The target, a carrier domain-containing protein from Streptomycetaceae (possibly just one domain of it), has this sequence: MTFELVKEILTTKGGLAPGPITPDASLAGAGVDSMALVVLSLQLEDRLGLEISEDDLSTAASVGGLAEMISRHAERRV

The starting design, a 69-residue minibinder, has this one: GMTEEEARREFERRAREARDAWAERYLAAQAEEGGETPEEVAEYIARLERRLARRVGRLVRAEYERENQ

Co-folded model of the target and the binder:
Amino acid sequence: MTFELVKEILTTKGGLAPGPITPDASLAGAGVDSMALVVLSLQLEDRLGLEISEDDLSTAASVGGLAEMISRHAERRV
Amino acid sequence: GMTEEEARREFERRAREARDAWAERYLAAQAEEGGETPEEVAEYIARLERRLARRVGRLVRAEYERENQ
């Protein structure tokens, strides 16, 4: 669920191609650069009220890892 | 090696190139889908540009601090 949200944001708002975006893809391999992280961070704040900085997001090893990080932040809000 | 000012220019140049490439793809998609008004698109871009500028500043500062540890 969260991975699909991340992929949707990256493709629809981040301008990334969907093919390279897989759970095991590294951020570099998926094309996730500083602009993509900024887009993701902003969309998470707007849609879900989650406060995750671009710097924190950049620490994920894979796009699946991004999704896990986001899920953990969402749980902490509860 | 590269000076702090040269590092800043390089990070800023890369950020501008990424922003320009993203903006071209995003605006083309918006025109085709027609989902947002021009004002909504402009506000979104302005918010992203401010965040990107802050991130570039942090990356430059982190590079300088790493070299001075």

The site on the target has a hydrophobic middle formed by Met35, Val38, Val39 and Leu42. Beside it lie Lys13, Gly14 and Gly15, and an acidic group comprising Glu45, Asp46, Glu54 and Asp55. The binder's first helix meets Met35 and the Lys13 stretch, while its second crosses the hydrophobic patch and offers arginines to the acids.

All structures and binding changes here are computed predictions, with nothing measured in a laboratory. Every change is made in the binder, and each mutant is compared with the parent sequence, meaning the best design so far.

Is predicted binding lower or higher after changing Ala18 to Met, Glu36 to Arg and Arg55 to Tyr?

Lower, and the mutant cannot be placed reliably on the target. In the parent sequence, Ala18 grazes target Asp33 and Met35, loop residue Glu36 forms a salt bridge with target Lys13, and Arg55 forms one with target Asp55. An arginine facing that lysine could be repelled, but no change is tested alone. None is kept.

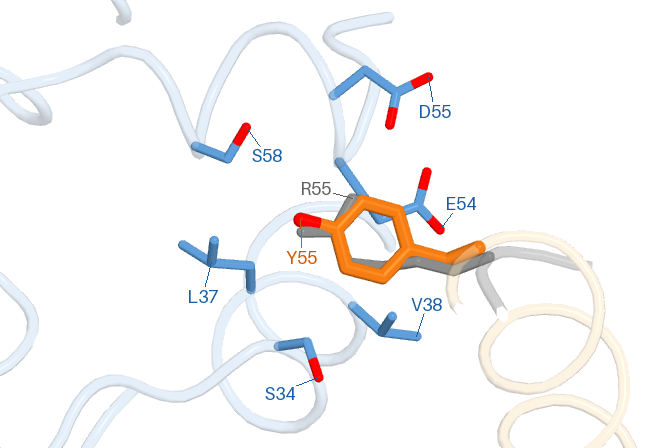
Binder Arg55 to Tyr near target Val38, Glu54 and Asp55, with the old side chain gray, the new one orange and target residues blue. Dashes in these pictures mark polar contacts in a single prediction; the description keeps to bonds found in a majority of the models.

How would you characterise the outcome of Glu36 to Ile, Arg51 to His and Arg58 to Asn?

Impaired binding is predicted, with no dependable docked arrangement, so the parent sequence stays. All the replaced residues make salt bridges: Glu36 with target Lys13, Arg51 with target Glu45 and Glu54, and Arg58 with target Glu54 and Asp55. Their largely neutral replacements probably give up too much charge pairing.

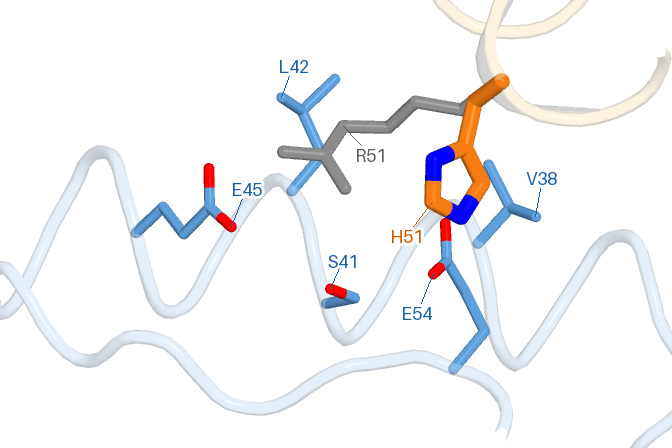
Binder Arg51 to His, laid onto the parent's pose, near target Val38, Leu42, Glu45 and Glu54.

Frankly, are Ala29 to Gln and Arg55 to Tyr bad news for binding?

No, good news: predicted binding rises greatly, and this mutant becomes the parent sequence. On the second helix, position 55 trades its salt bridge for a ring lying against target Ser34, Leu37, Val38, Glu54 and Asp55, and binder Leu52 gains contact with target Val38. Gln29 only brushes target Thr12. Tyrosine plausibly suits this border between greasy and polar surfaces, though its effect is not isolated. The first mutant also carries it, so a change's companions matter.

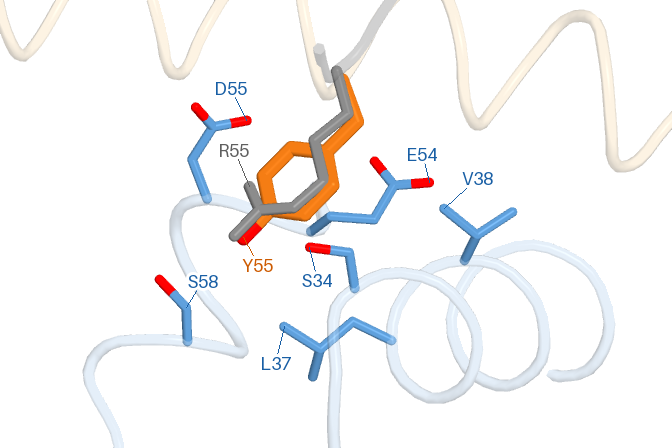
Binder Arg55 to Tyr beside target Ser34, Leu37, Val38, Glu54 and Asp55.

Could Glu36 to Trp and Leu48 to Trp weaken the interaction?

Yes, they are predicted to weaken it severely, leaving no trustworthy placement, and both are dropped. Glu36 only skims target Lys13 in this parent, whereas Leu48 sits against target Met35, Val38, Val39 and Leu42. A bulky indole in the middle of the interface may hold the surfaces apart.

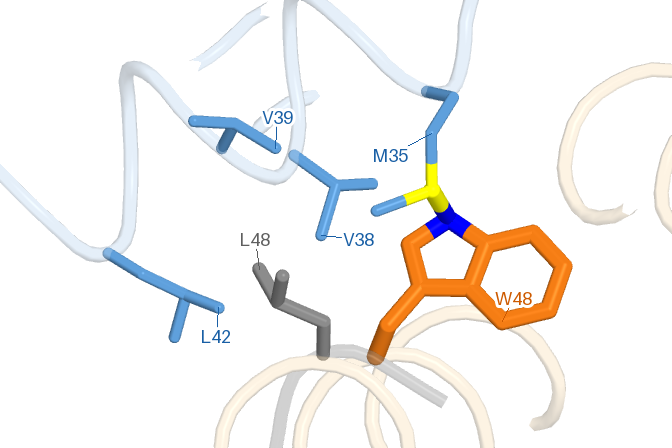
Binder Leu48 to Trp facing target Met35, Val38, Val39 and Leu42.

What is your verdict on Gly1 to Ser, Glu49 to Asp and Tyr55 to Leu: a help, a hindrance or neither?

A large predicted hindrance, so the parent sequence stands. Positions 1 and 49 have no lasting contact before or after. Leu55 retains target Val38 and Glu54 but misses Ser34, Leu37 and Asp55, while binder Arg19, Arg51 and Leu52 lose contacts on the hydrophobic patch. Hydrophobicity alone seems a poor substitute for tyrosine's reach and flat face.

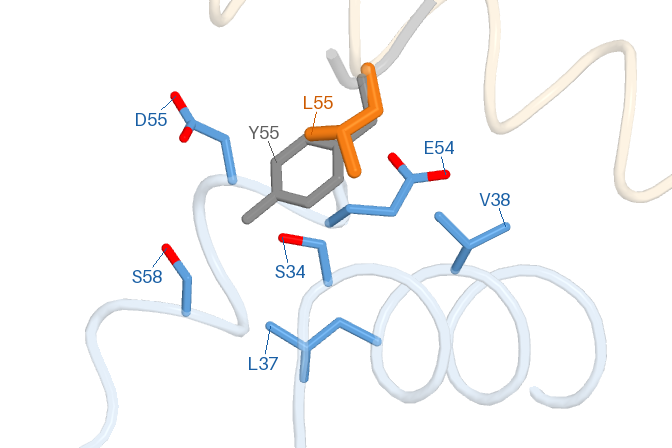
Binder Tyr55 to Leu beside target Ser34, Leu37, Val38, Glu54 and Asp55.

Is modelled binding lower or higher after Ala23 to Leu and Leu48 to Ala?

Higher, and both changes join the parent sequence. Position 23 stays off the target, and Ala48 only grazes the patch that leucine pressed against. However, binder Arg51 now rests against target Glu54, and binder Leu52 against target Met35. The smaller residue may let its neighbours settle closer, or Leu23 may steady the binder's own fold.

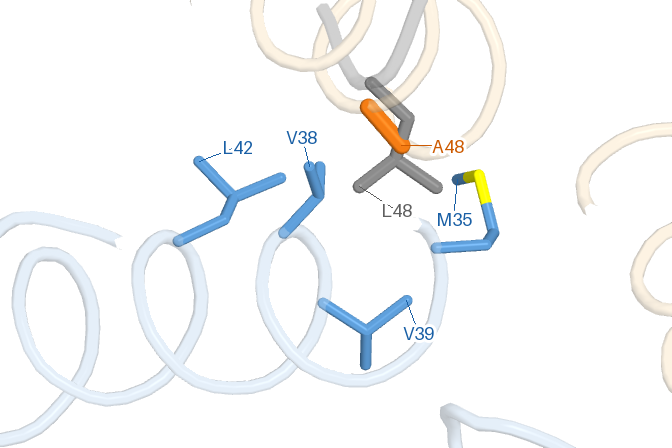
Binder Leu48 to Ala facing target Met35, Val38, Val39 and Leu42.

How would you describe binding after Phe11 to Val, Arg14 to Glu and Glu63 to Lys?

Improved, by prediction, and all three are carried forward. None of these helical positions holds a contact with the target before or after, although binder Ala18 now rests on target Asp33. The contacts do little to explain the gain, which may be indirect.

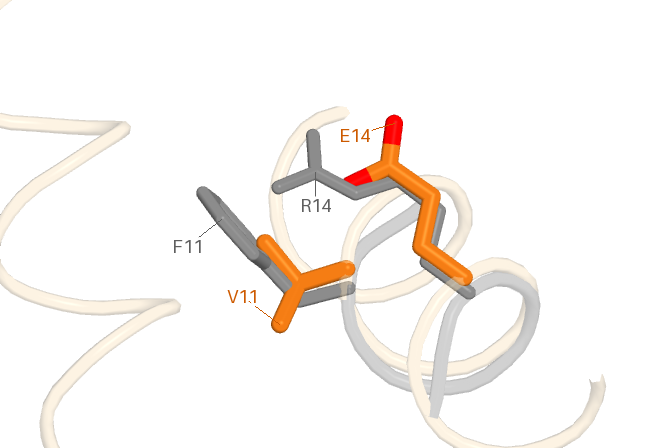
Binder Phe11 to Val and Arg14 to Glu, with no target residue near enough to draw.

Are Trp22 to Tyr and Tyr44 to Leu bad news for binding?

Yes, predicted binding suffers, and neither is kept. Tyr22 preserves tryptophan's hydrogen bond to the target Lys13 backbone and its contacts with target Gly14, Met35 and Val39. Leu44 still meets Lys13 but, lacking a hydroxyl, loses Tyr44's bond to that backbone, and it no longer reaches target Leu42. Binder Arg25 also loses its bond to the target Gly15 backbone. Position 44 looks the likelier cause.

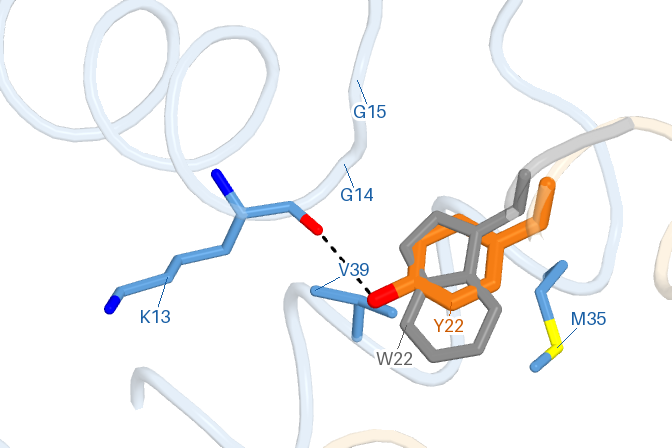
Binder Trp22 to Tyr near target Lys13, Gly14, Gly15, Met35 and Val39.

Could Glu14 to Leu, Ala18 to Met and Ala62 to Glu weaken the interaction?

Yes, the modelled interaction is far weaker, and the mutant is set aside. Position 14 remains out of contact. Met18 touches target Ser34 as well as Asp33, while Glu62 brings a negative charge close to target Asp55, which binder Tyr55 stops touching. Repulsion at the acidic edge is a reasonable explanation, perhaps with crowding at position 18.

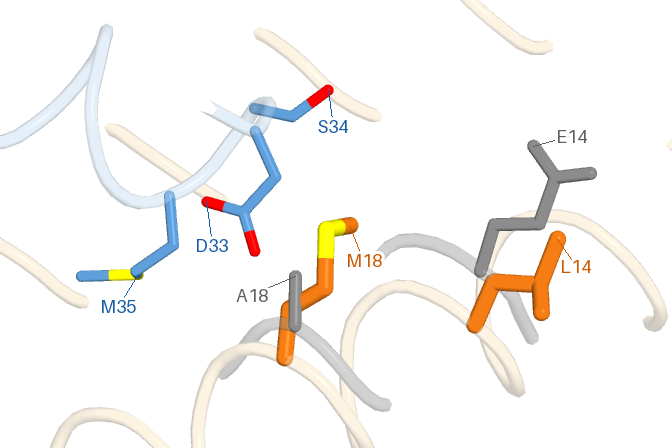
Binder Ala18 to Met and Glu14 to Leu, shown with target Asp33, Ser34 and Met35.

Are Arg51 to Leu and Tyr55 to His a help, a hindrance or neither?

A major hindrance in the prediction, so both are dropped. Arg51 lies along target Val38 and Leu42, hydrogen bonds to target Ser41 and pairs with target Glu45 and Glu54. Leucine reproduces only the hydrophobic part. The smaller ring of His55 keeps target Ser34 and Glu54 but loses Val38 and Asp55. Either loss could matter.

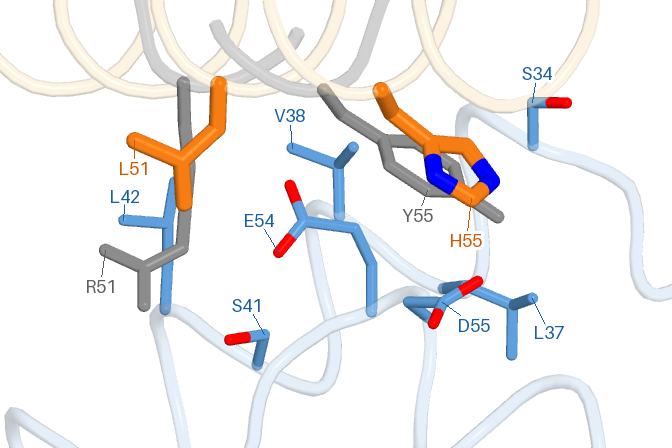
Binder Arg51 to Leu and Tyr55 to His near target Ser34, Val38, Ser41, Leu42 and Glu54.

Is expected binding lower or higher after Glu36 to Asn and Tyr55 to Gln?

Much lower, and the parent sequence stays. Asn36 gives up the salt bridge with target Lys13, and Gln55 keeps only target Glu54 among tyrosine's partners. Binder Tyr26 also leaves Lys13. New hydrogen bonds to target Gly14 and Gln43 appear as others vanish, apparently without making up for the ring and the charge pair.

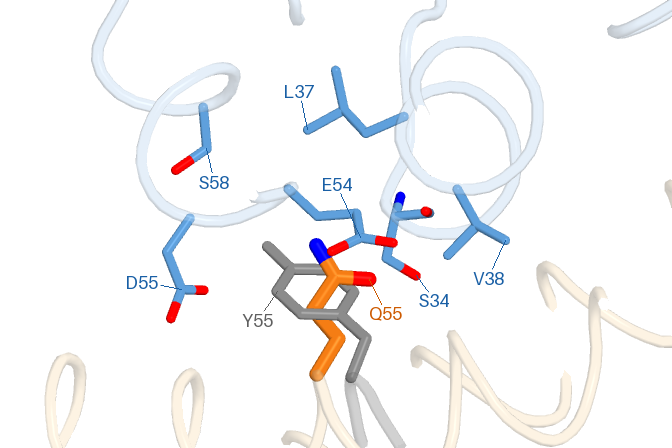
Binder Tyr55 to Gln beside target Ser34, Val38, Glu54 and Asp55.

How would you characterise the outcome of Tyr44 to Asp and Ala48 to Ile?

Strongly impaired binding is predicted, and neither change survives. Short, charged Asp44 loses tyrosine's hold on target Lys13 and Leu42. Ile48 meets Leu42 more fully than alanine does, yet binder Ala18 and Tyr26 lose target Asp33 and Lys13 respectively. Added bulk at 48 may shift the binder, compounding the loss at 44.

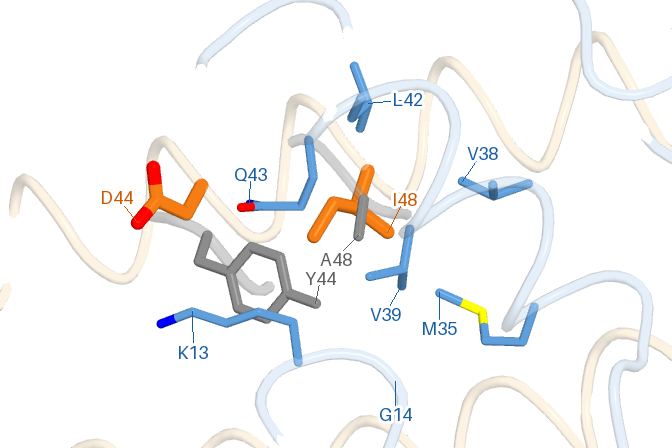
Binder Tyr44 to Asp and Ala48 to Ile near target Lys13, Met35, Val38 and Leu42.

Honestly, do Tyr44 to Gln, Leu52 to Arg and Arg58 to His spell trouble?

Yes, computed binding falls sharply, so the parent sequence remains. Gln44 merely brushes target Leu42 and Gln43, leaving Lys13 behind. Arg52 maintains leucine's contacts with target Met35 and Val38, but brings charge to a hydrophobic surface. His58 touches target Asp55 without arginine's salt bridges. Each could contribute.

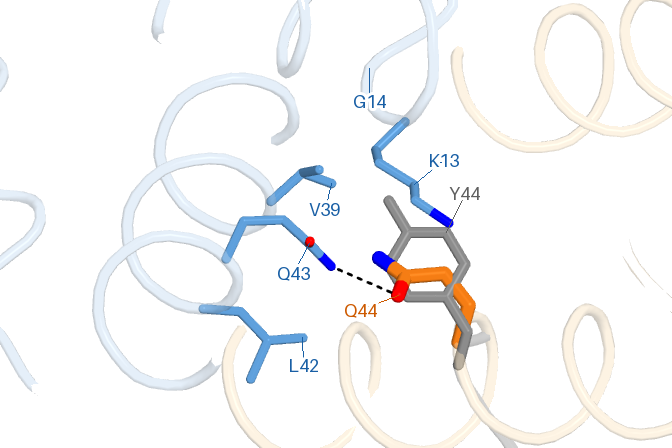
Binder Tyr44 to Gln near target Lys13, Leu42 and Gln43.

Could Arg47 to Glu, Ala48 to Ile and Tyr55 to Met weaken the interaction?

Yes, a large weakening is expected, and none is retained. Glu47 still lies on target Leu42, but its reversed charge cannot pair with target Asp46. Met55 keeps target Val38 and Glu54 while losing Ser34 and Asp55. Ile48 presses on target Met35, Val39 and Leu42, yet binder Arg51 loses target Ser41, again suggesting that bulk at 48 costs contacts elsewhere.

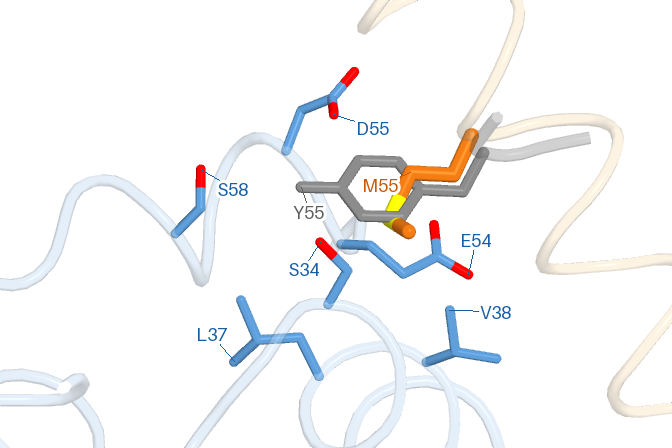
Binder Tyr55 to Met beside target Ser34, Val38, Glu54 and Asp55.

What is your verdict on Arg19 to Met, Arg47 to Gly and Arg58 to Trp: a help, a hindrance or neither?

A severe hindrance to modelled binding, so all are discarded. Met19 preserves the contact with target Met35. Gly47 loses the salt bridge to target Asp46 and may loosen the helix, while Trp58 rests on target Asp55 without pairing with it or Glu54. Binder Arg54 picks up a salt bridge to target Glu54, which seems insufficient compensation.

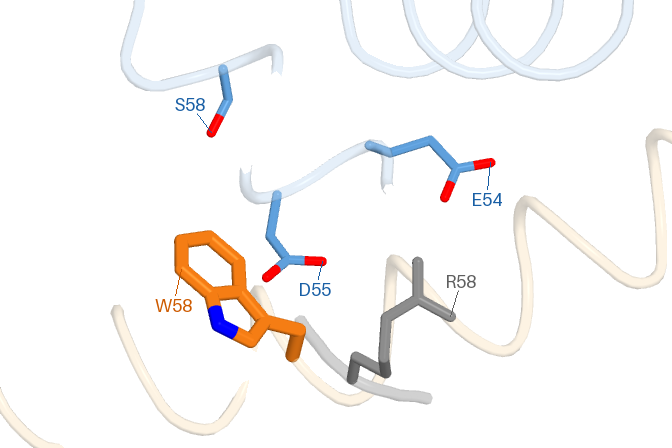
Binder Arg58 to Trp beside target Glu54, Asp55 and Ser58.

Is predicted binding lower or higher after Trp22 to Asp, Tyr55 to Lys and Arg58 to Tyr?

Far lower, and the parent sequence is unchanged. With no reliable placement, new contacts cannot be read. The mutant removes the ring that meets target Gly14, Met35 and Val39, the ring over target Val38, and an arginine paired with target Glu54 and Asp55, probably undermining both helices' grip at once.

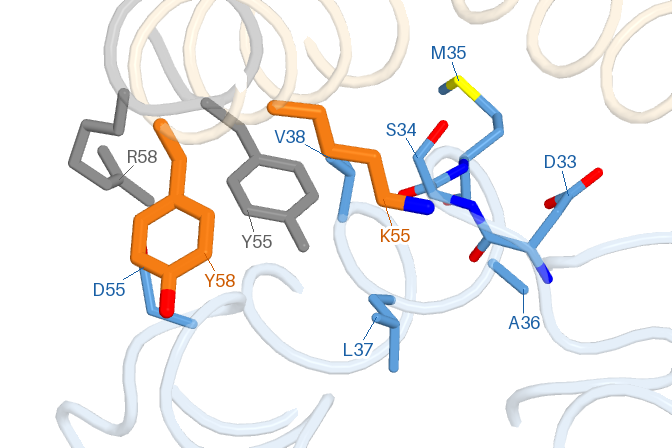
Binder Tyr55 to Lys and Arg58 to Tyr, laid onto the parent's pose, near target Ser34, Leu37, Val38 and Asp55.

How would you describe binding after Arg51 to Thr and Tyr55 to Asn?

Greatly impaired, as computed, so neither is adopted. Thr51 keeps only target Val38, forfeiting arginine's salt bridges and hydrogen bond. Asn55 hydrogen bonds to target Glu54 in place of tyrosine's broad contact. Both side chains appear too short to span the hydrophobic patch and its acidic border.

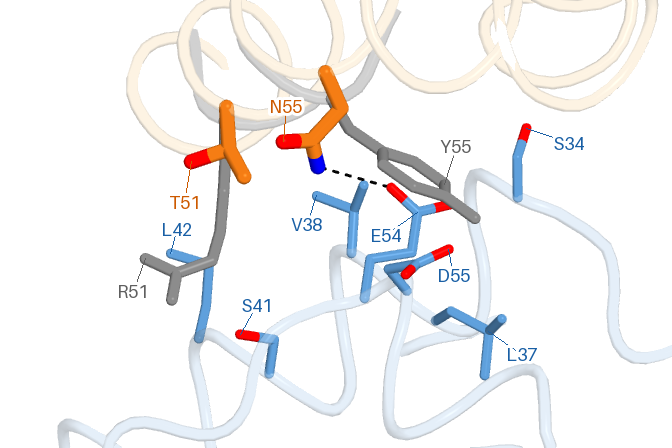
Binder Arg51 to Thr and Tyr55 to Asn near target Val38, Ser41, Leu42, Glu54 and Asp55.

Are Glu36 to Trp and Tyr44 to Asp bad news for binding?

Yes, predicted binding declines, and the parent sequence stands. Trp36 finds no lasting partner in place of the salt bridge to target Lys13, and Asp44 only skims that lysine, without tyrosine's backbone bond. The drop is milder than when Asp44 accompanies Ile48, or Trp36 accompanies Trp48 in an earlier parent, which suggests that bulk at 48 carries its own cost.

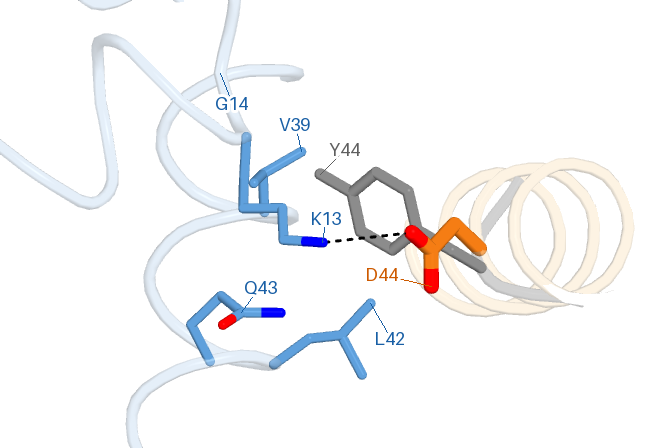
Binder Tyr44 to Asp near target Lys13, Gly14, Leu42 and Gln43.

The best design overall combines Phe11 to Val, Arg14 to Glu, Ala23 to Leu, Ala29 to Gln, Leu48 to Ala, Arg55 to Tyr and Glu63 to Lys. Its interface is confidently modelled, and its predicted binding is far better than the starting design's.

Its sequence is: GMTEEEARREVEREAREARDAWLERYLAQQAEEGGETPEEVAEYIARAERRLARYVGRLVRAKYERENQ

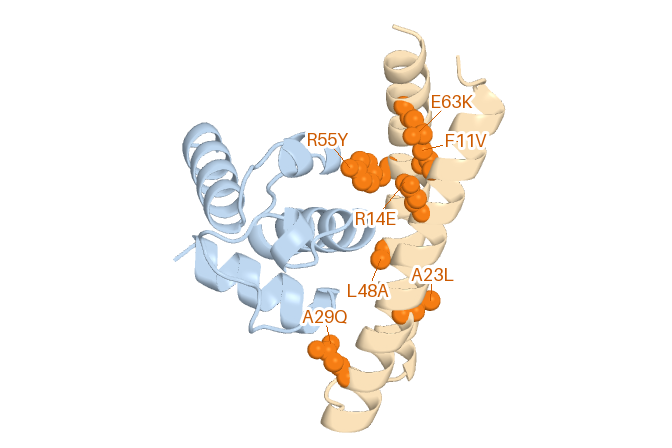
The whole final complex, with the target pale blue, the binder pale orange and side chains that differ from the start as orange spheres.

Because the changes come in groups, what this target wants at any single position remains an inference. The predictions favor aromatic residues around the hydrophobic patch. Binder Tyr55 spans target Ser34, Val38, Glu54 and Asp55, and every mutant replacing it fares far worse. Binder Trp22 and Tyr44 combine hydrophobic contact with hydrogen bonds to the target Lys13 backbone. Over the patch itself, the favored design has a small alanine at 48 and a leucine at 52.

The predictions also favor matched charges: binder Arg47, Arg51 and Arg58 facing target Glu45, Asp46, Glu54 and Asp55, and binder Glu36 facing target Lys13. They argue against bulk at binder position 48, acids at 47 or 62, loss of the rings at 22, 44 or 55, and trading those arginines for side chains that touch the target but cannot pair with its acids.